A phenylalanine on a helix, lying beside a β-strand, was the most distinctive residue of this site on the target, a DUF3906 domain-containing protein. The binder was a nanobody. All structures and binding effects described here were predicted by computer, and none was measured.

Target: MNLYRFEVTLKGNEVIHVVIAAENDEDAFRLVDVEIEKHFLKLPEIQDISLYEKKKIRKGNGFVLSRLETA

Starting nanobody: DVQLVESGGGLVQPGGSLRLSCAYSGSGYTINVVDWYRQAPGKERELVAGIRIGGTNYADSTNYADSVKGRFTISRDSAKNTVYLQMNSLKPEDTAVYYCNARFRDLGISYGYWGQGTQVTVSS

Predicted complex (target, then binder):
């Protein structure tokens, strides 16, 4: 079981982050669509789903989610 | 599951050369685009070079950021699922972590994988 961090690009160049727990990559990509459908009242057009990081689910593992711009 | 591994980074003097590799492996996916990005400390990740992998009826196509044209060359070895970035005439400004992004398309959606990055340092 792994924790997956995605960036999803929607039509109009909006980027959102999606975090998924899944057994493998194929399931993780499929579950991104599922989570987006749950989140939006009107389904957006997805242009890109990019996997940035994958980690095993265990104590002490996690991701820092930040904007690309830094000080 | 797909694995994407960058390699070939290191410390090099100005004017030197490095060759980065992006090896991708895994079941079921036909990678259509591979891009190299870089990110220097305190800056945004920027596109450096990309290769669109041609099918049976098309040659590969390449593109480059203006800052690297004439110095960097992107290429691939289709037999090994590996894309290379040959970096010549390196400058201190090229110092960054270099990331590979490999992408495929399915049902009109682009799916991508990012590697962990490889450090390139150009310093005397």
């Amino acid at each position: 079981m792994n924790l997956y961090r995605f960036e999803v690009t929607l039509k109009g160049n909006e980027v959102i982050h999606v975090v998924i727990a899944a057994e493998n990559d194929e399931d993780a990509f499929r579950l991104v669509d599922v989570e987006i459908e749950k989140h939006f009242l009107k389904l957006p057009e997805i242009q890109d789903i990019s996997l940035y990081e994958k980690k095993k689910i265990r104590k002490g593992n996690g991701f820092v989610l930040s904007r690309l711009e830094t000080a | 599951d797909v694995q994407l591994v960058e390699s070939g980074g290191g410390l090099v003097q100005p004017g030197g050369s490095l060759r980065l590799s992006c090896a991708y492996s895994g079941s079921g996916y036909t990678i259509n685009v591979v891009d190299w990005y870089r990110q220097a400390p305190g800056k945004e990740r920027e596109l450096v070079a990309g290769i669109r992998i041609g099918g049976t009826n098309y040659a590969d196509s390449t593109n480059y950021a203006d800052s690297v044209k004439g110095r960097f060359t992107i290429s691939r070895d289709s037999a090994k699922n590996t894309v290379y970035l040959q970096m010549n005439s390196l400058k201190p400004e090229d110092t960054a972590v270099y990331y590979c992004n490999a992408r495929f398309r399915d049902l009109g959606i682009s799916y991508g994988y990012w590697g962990q990055g490889t450090q390139v340092t150009v310093s005397s």

Residues are numbered sequentially along each chain, not by an antibody scheme. The phenylalanine was target F29, on the same helix as the acidic D25 and E26, and the strand ran through target Q47, D48, I49, S50, L51 and Y52.

Binder S110 and G112 in CDR3, and framework W114, paired with that strand through backbone hydrogen bonds, as neighbouring strands do in a sheet. Binder I109, Y111 and Y113 lay against the hydrophobic patch of target F29, I49 and L51. Binder R103 formed a salt bridge with target D48, and the nanobody's N-terminus reached target D25 and K54.

Every swap below was in the binder. Each trial was built on, and compared with, the best design up to that point, called the reference.

## Trial 1: R52G and G112S

For the variant with R52G and G112S, predicted affinity rose relative to the starting design. Position 52, in CDR2, had no lasting contact with the target before or after. S112 kept the glycine's backbone bonds to target I49 and L51 and added a hydrogen bond to target S50, a natural partner for a small hydroxyl.

Binder V2 and F104 also came against target F29, while Y113 left it and S110 lost its backbone bond to target Q47. The serine's new bond was a plausible source of the gain, but this trial could not separate the swaps. Both entered the reference.

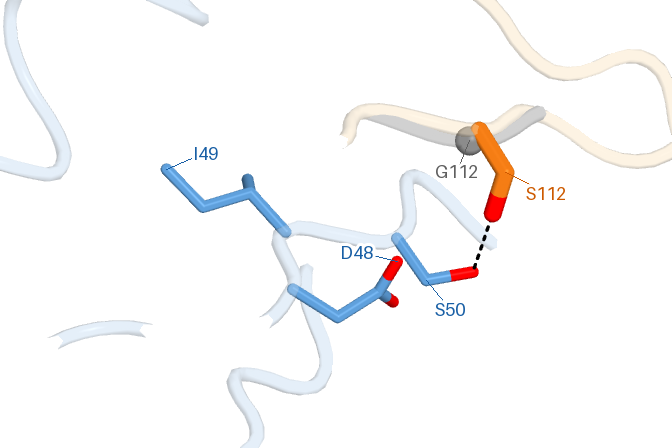
G112S near target D48, I49 and S50, with the old side chain in gray, the new one in orange and target residues in blue. The close-ups each come from a single predicted structure, whose polar contacts are dashed; only those that persist from model to model count as bonds in the text.

## Trial 2: R103I and Y111F

Carrying R103I and Y111F, the nanobody was predicted to be a far weaker binder than the reference. It could not be placed reliably on the target, so only the old contacts offered clues. Isoleucine had no charge to continue R103's salt bridge with target D48. Phenylalanine kept the ring that had lain against target F29 and I49, but lacked the hydroxyl. The lost charge was the more obvious suspect, though unproven, and neither swap was kept.

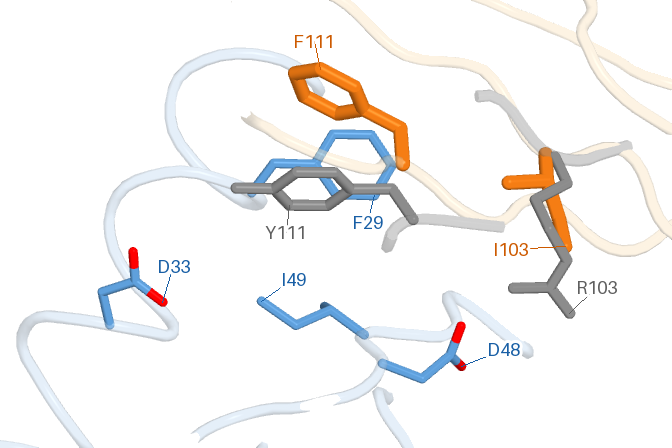
R103I and Y111F overlaid on the reference pose, with target F29, D33, D48 and I49.

## Trial 3: Y29F

Y29F came out far behind the reference in the prediction. Binder Y29, in CDR1, had rested against target E26, and the variant had no dependable binding pose. Only a hydroxyl had been removed, and no hydrogen bond from it to the target had been seen, so the contacts did not explain the drop. The reference stood.

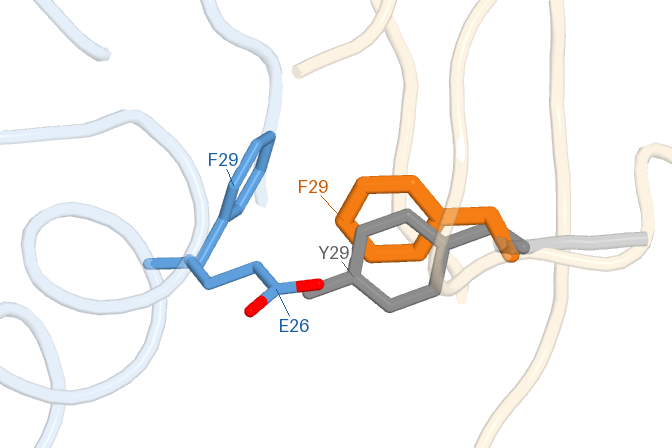
Binder Y29F beside target E26 and F29.

## Trial 4: R103Y and Y113F

Per the model, R103Y with Y113F probably impaired recognition of the target severely. No credible complex emerged. Tyrosine could donate a hydrogen bond but could not replace the positive charge facing target D48, while F113 retained the ring that had touched target L51. This again suggested a need for the salt bridge, although R103 had not been changed alone. Both swaps were dropped.

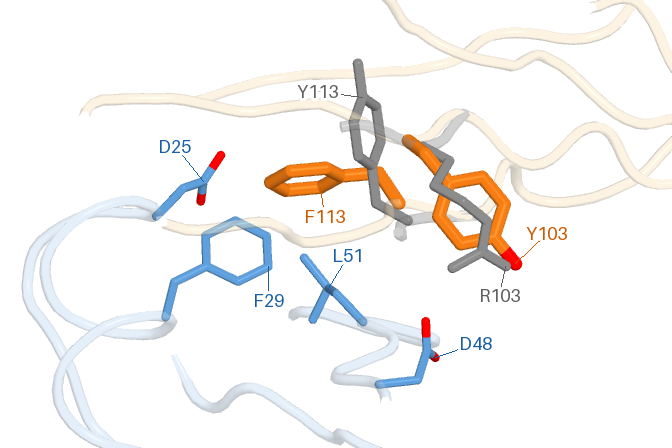
R103Y and Y113F overlaid on the reference pose, with target D25, F29, D48 and L51.

## Trial 5: S112I

In this model, S112I appeared to leave the nanobody much worse at binding the target. Its position on the target became uncertain. S112 had sat in the middle of the strand pairing, with its hydroxyl bonded to target S50. Isoleucine usually suits β-strands, but here it probably put a bulky, nonpolar group where a small polar one had fitted. Serine stayed.

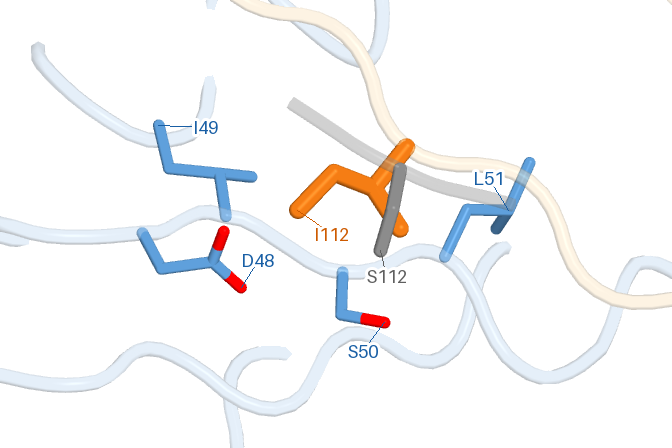
S112I overlaid on the reference pose, with target D48, I49, S50 and L51.

## Trial 6: I109N and Y111F

With I109N and Y111F, computed affinity fell far below that of the reference. No pose was trustworthy. Binder I109 and Y111 had both covered target I49, and a polar asparagine would be a poor partner for that hydrocarbon side chain. Y111F had also been present in trial 2, however, so it could have contributed both times. The pair was discarded.

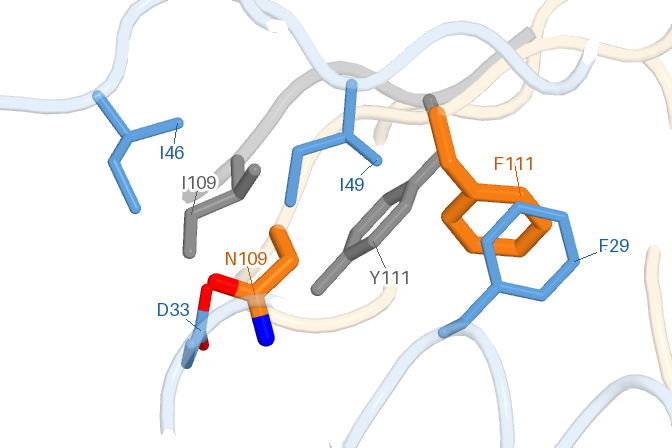
Y111F and I109N overlaid on the reference pose, with target F29, D33, I46 and I49.

## Trial 7: F104W

Carrying F104W, the nanobody was predicted to be a stronger binder than the reference. Both the old and the new CDR3 ring lay against target F29, and tryptophan's broader surface may have covered it more fully. Binder S110 also regained its backbone bond to target Q47, although V2 lost contact with target F29 and binder Y29 eased away from target E26. As the only swap, F104W could be credited with the gain, and it joined the reference.

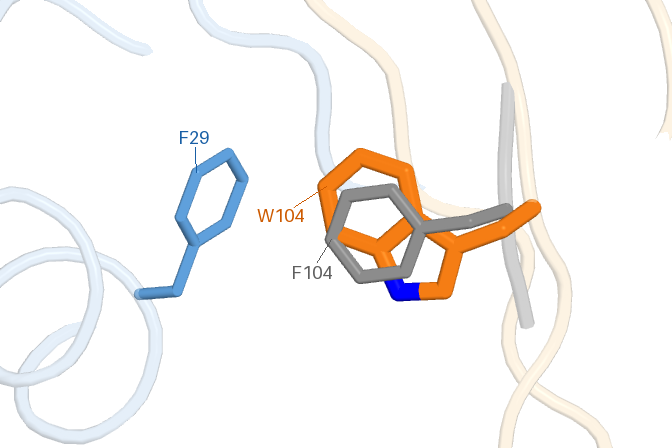
F104W beside target F29.

## Trial 8: S110T, S112F and Y113F

The combination of S110T, S112F and Y113F was predicted to trail the reference by a wide margin. The model found no convincing placement. Binder S110 had paired with the backbone of target Q47 and I49 and hydrogen-bonded to D48. Threonine kept its hydroxyl, and F113 kept a ring for target L51. The most drastic change, and so the likeliest problem, was a large ring replacing the serine opposite target S50. None was retained.

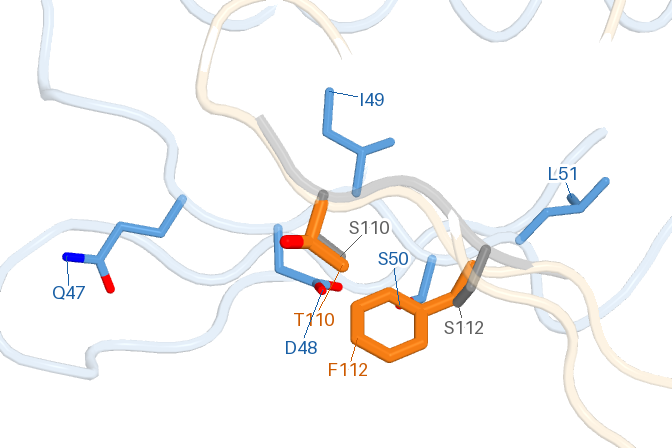
S112F and S110T overlaid on the reference pose, with target Q47, D48, I49, S50 and L51.

## Trial 9: Y29F, W104T and I109T

According to the model, Y29F, W104T and I109T together probably weakened recognition greatly. The binding mode was left unresolved. Binder Y29 had only grazed the target helix, but W104 had covered target F29, and I109 had by now settled against target I46 as well as I49. Small, polar threonines would supply much less hydrophobic surface at both places. The reference was unchanged.

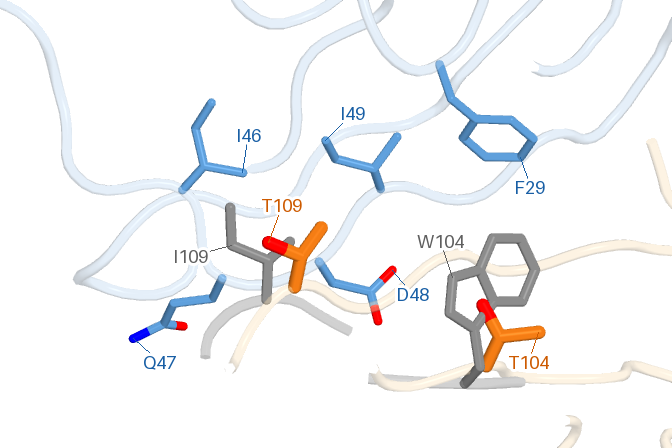
I109T and W104T overlaid on the reference pose, with target F29, I46, Q47, D48 and I49.

## Trial 10: S112Y and Y113F

In the model, S112Y with Y113F appeared to make binding far worse. No reliable complex was obtained. Tyrosine offered a hydroxyl at 112, but at the end of a ring, probably too far out to reproduce serine's bond to target S50. Any effect of Y113F, beside target L51, could not be separated from this. Both were set aside.

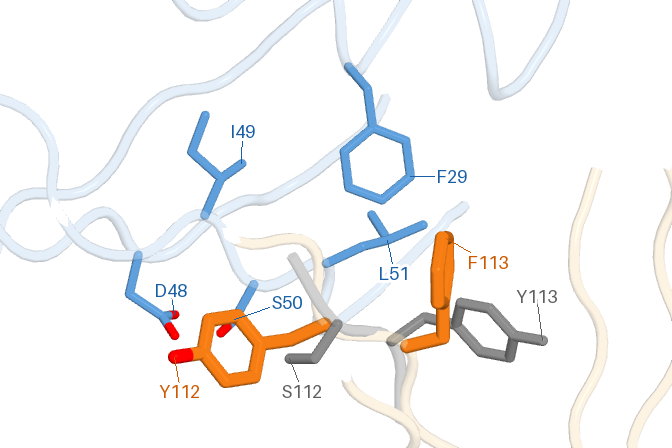
S112Y and Y113F overlaid on the reference pose, with target F29, D48, I49, S50 and L51.

## Trial 11: S112G

For the S112G variant, predicted affinity fell relative to the reference. The backbone bonds to target I49 and L51 survived, but the hydrogen bond to S50 disappeared. This reversal isolated one of the swaps from trial 1 and supported a contribution from the serine itself, perhaps through both its hydroxyl and a less flexible backbone. Glycine's milder penalty, compared with isoleucine's, suggested that excess bulk mattered more than the missing bond. S112 remained.

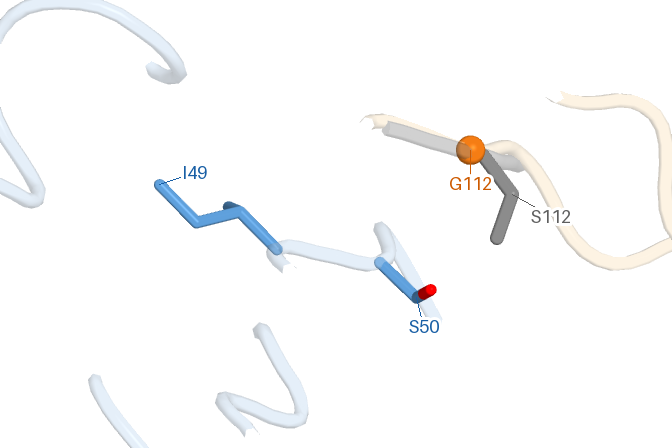
S112G near target I49 and S50.

## Trial 12: Y29N, G108L and Y113F

Carrying Y29N, G108L and Y113F, the nanobody was expected to be a much weaker binder than the reference. Its pose was indeterminate. Binder Y29 had only brushed the helix, G108 had made no persistent contact, and F113 could in principle still meet target L51, so the contacts explained little. Replacing glycine may have strained the CDR3 loop. Y113F had also appeared repeatedly in low-ranking variants, though never alone. Nothing was carried forward.

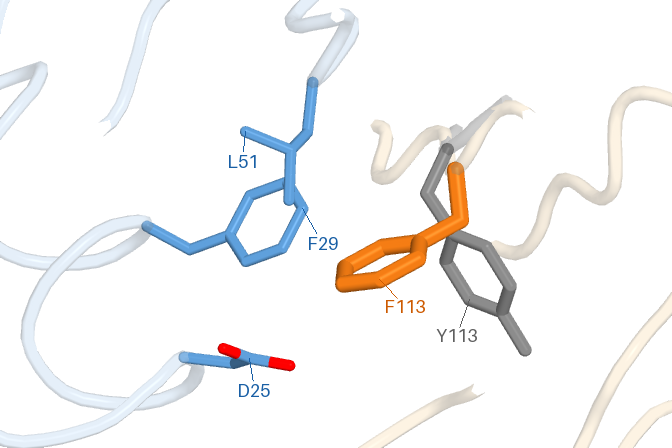
Y113F overlaid on the reference pose, with target D25, F29 and L51.

## Trial 13: S110Y, Y111L and Y113I

S110Y, Y111L and Y113I together came out far behind the reference in the calculation. The nanobody could not be positioned with confidence. A large ring replaced the serine next to target D48, while aliphatic side chains replaced the rings over target F29, I49 and L51. Hydrophobicity alone may not have made up for the change in shape, or Y110 may have crowded the strand. The reference held.

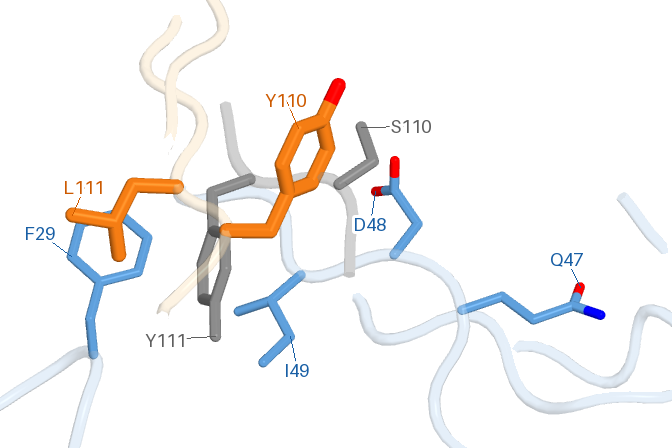
S110Y and Y111L overlaid on the reference pose, with target F29, Q47, D48 and I49.

## Trial 14: S110E, Y111M and Y113W

Per the model, S110E, Y111M and Y113W probably caused a large loss of recognition. No well-defined pose resulted. Glutamate would bring a negative charge next to target D48, where serine had made a hydrogen bond. Methionine removed the flat ring from target F29 and I49, and tryptophan enlarged the one beside L51. Repulsion and altered packing were both plausible, and none of the swaps was kept.

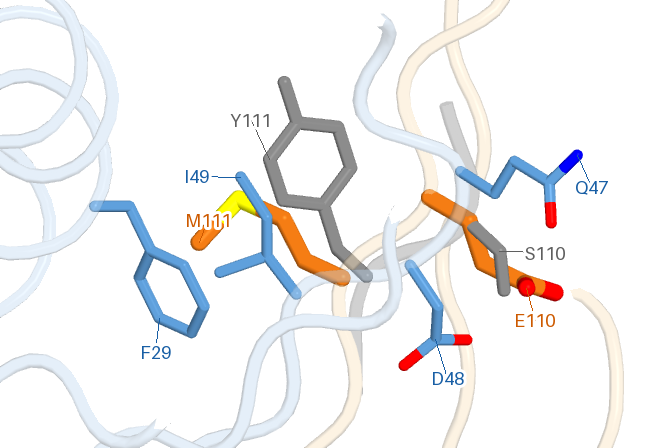
S110E and Y111M overlaid on the reference pose, with target F29, Q47, D48 and I49.

## Trial 15: G28S, Y29F and V33T

In this model, G28S, Y29F and V33T, all in CDR1, appeared to leave the nanobody better at binding the target. Binder F29 rested against target E26 and F29, where the tyrosine had made only glancing contact. S28 lightly touched target E26, position 33 remained without a steady contact, and framework R45 came against target Y52.

Y29F alone had fared far worse in trial 3, before W104 was present. Its effect may therefore have depended on W104 or on the accompanying swaps, and no single swap could be credited. All three entered the reference.

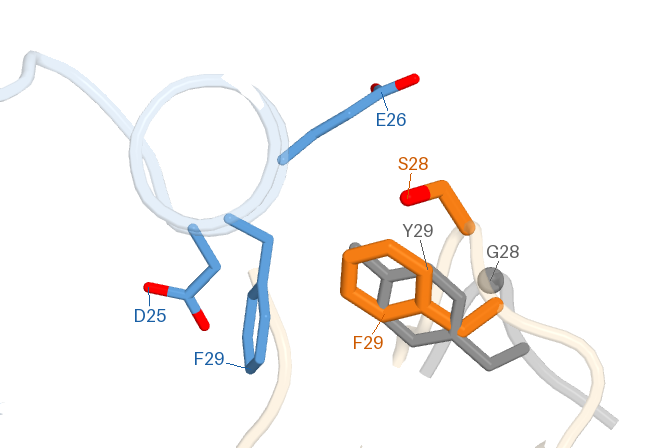
Binder Y29F and G28S near target D25, E26 and F29.

## Trial 16: F29Y, I109Y and S110K

With F29Y, I109Y and S110K, modelled affinity dropped far below that of the reference. The predicted pose was unreliable. The swaps restored the tyrosine that had sat loosely on the helix and enlarged the side chain against target I46 and I49. Lysine might have seemed a good match for target D48, but its long chain may not have fitted where serine lay close to the strand. The reference was retained.

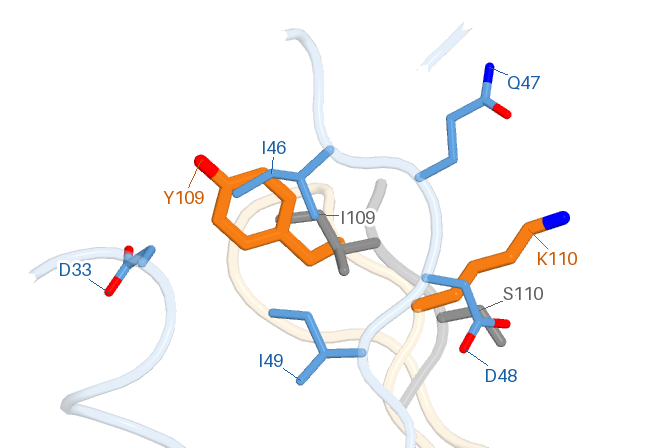
S110K and I109Y with target D33, I46, Q47, D48 and I49.

## Trial 17: S110D, Y111Q and S112I

Carrying S110D, Y111Q and S112I, the nanobody was predicted to bind far more weakly than the reference. No arrangement on the target was convincing. Aspartate would face the like charge of target D48, and glutamine would give F29 and I49 a polar neighbour. S112I had already been very costly alone, so little could be learned about the other two. All were rejected.

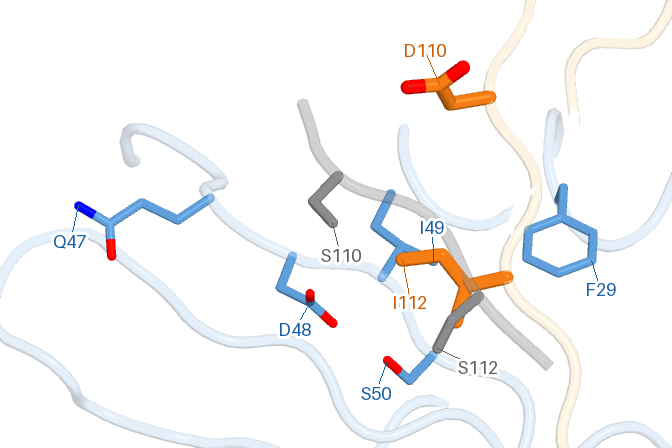
S110D and S112I overlaid on the reference pose, with target F29, Q47, D48, I49 and S50.

## Trial 18: S110K and S112D

S110K with S112D was predicted to finish well behind the reference. The model could not settle on a complex. Both serines had made short-range hydrogen bonds, to target D48 and S50 respectively. Lysine was much longer, and aspartate added negative charge near D48, so either could have disturbed the strand pairing. The serines stayed.

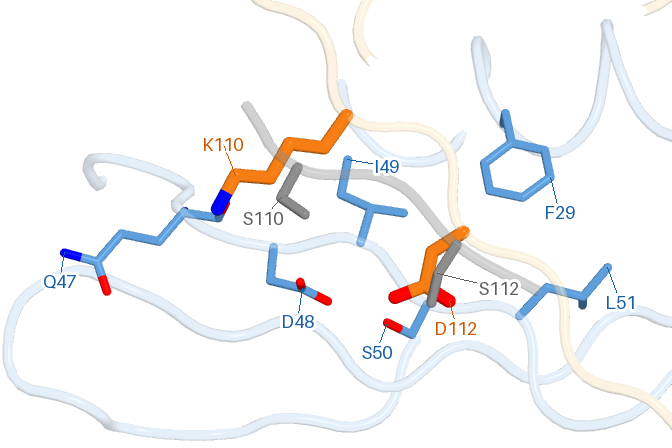
S110K and S112D overlaid on the reference pose, with target F29, Q47, D48, I49, S50 and L51.

## Trial 19: S28Q, S110M and S112N

Per the model, S28Q, S110M and S112N probably impaired recognition substantially. The backbone pairing nevertheless persisted. Q28 pressed more closely against target E26, N112 hydrogen-bonded to target D48 and S50, and Y113 gained contacts with target D25 and F29.

However, M110 lost serine's contacts with target D48, the salt bridge from binder R103 vanished, and R45 left target Y52. The new contacts apparently did not compensate for these losses, and the swaps were not kept.

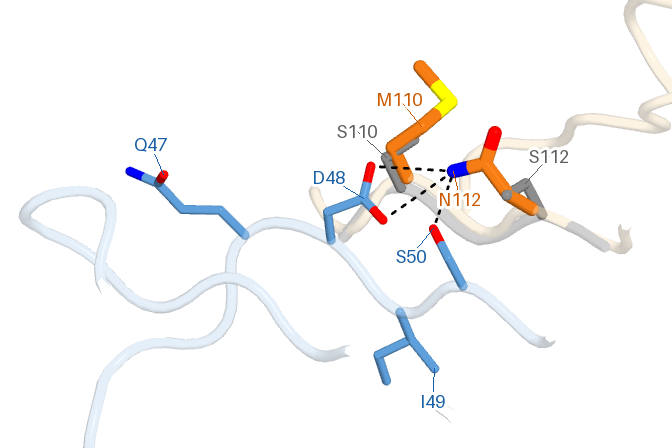
S112N and S110M with target Q47, D48, I49 and S50.

## The final design

The best design was the reference from trial 15, carrying G28S, Y29F, V33T, R52G, F104W and G112S. It was predicted to bind far better than the start, with moderate confidence in its interface.

Final nanobody: DVQLVESGGGLVQPGGSLRLSCAYSGSSFTINTVDWYRQAPGKERELVAGIGIGGTNYADSTNYADSVKGRFTISRDSAKNTVYLQMNSLKPEDTAVYYCNARWRDLGISYSYWGQGTQVTVSS

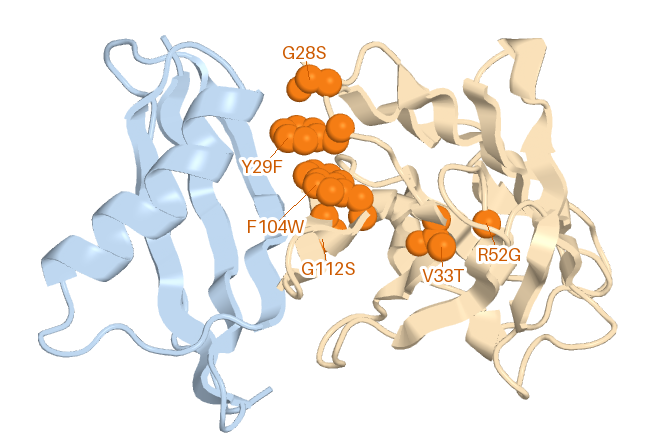
The final complex, with the target in pale blue, the binder in pale orange and side chains that differ from the start as orange spheres.

## What the target wanted

The predictions favored a binder that paired with the target strand at Q47, I49 and L51 through the backbone of positions 110, 112 and 114. Small hydroxyl side chains suited 110 and 112, opposite target D48 and S50, with R103 supplying a positive charge for D48. They also favored hydrophobic cover beside the strand: W104 and Y111 on target F29, I109 on I46 and I49, Y113 on L51 and W114 on Y52. Binder F29 added to the helix contact, but was favored only alongside other changes.

Single swaps directly supported tryptophan over phenylalanine at 104, and serine over glycine or isoleucine at 112. The other preferences were inferred from contacts and combined swaps. On that evidence, the predictions argued against bulky or charged residues at 110 and 112, polar replacements over the hydrophobic patch, and loss of the charge at 103 or the tyrosines at 111 and 113.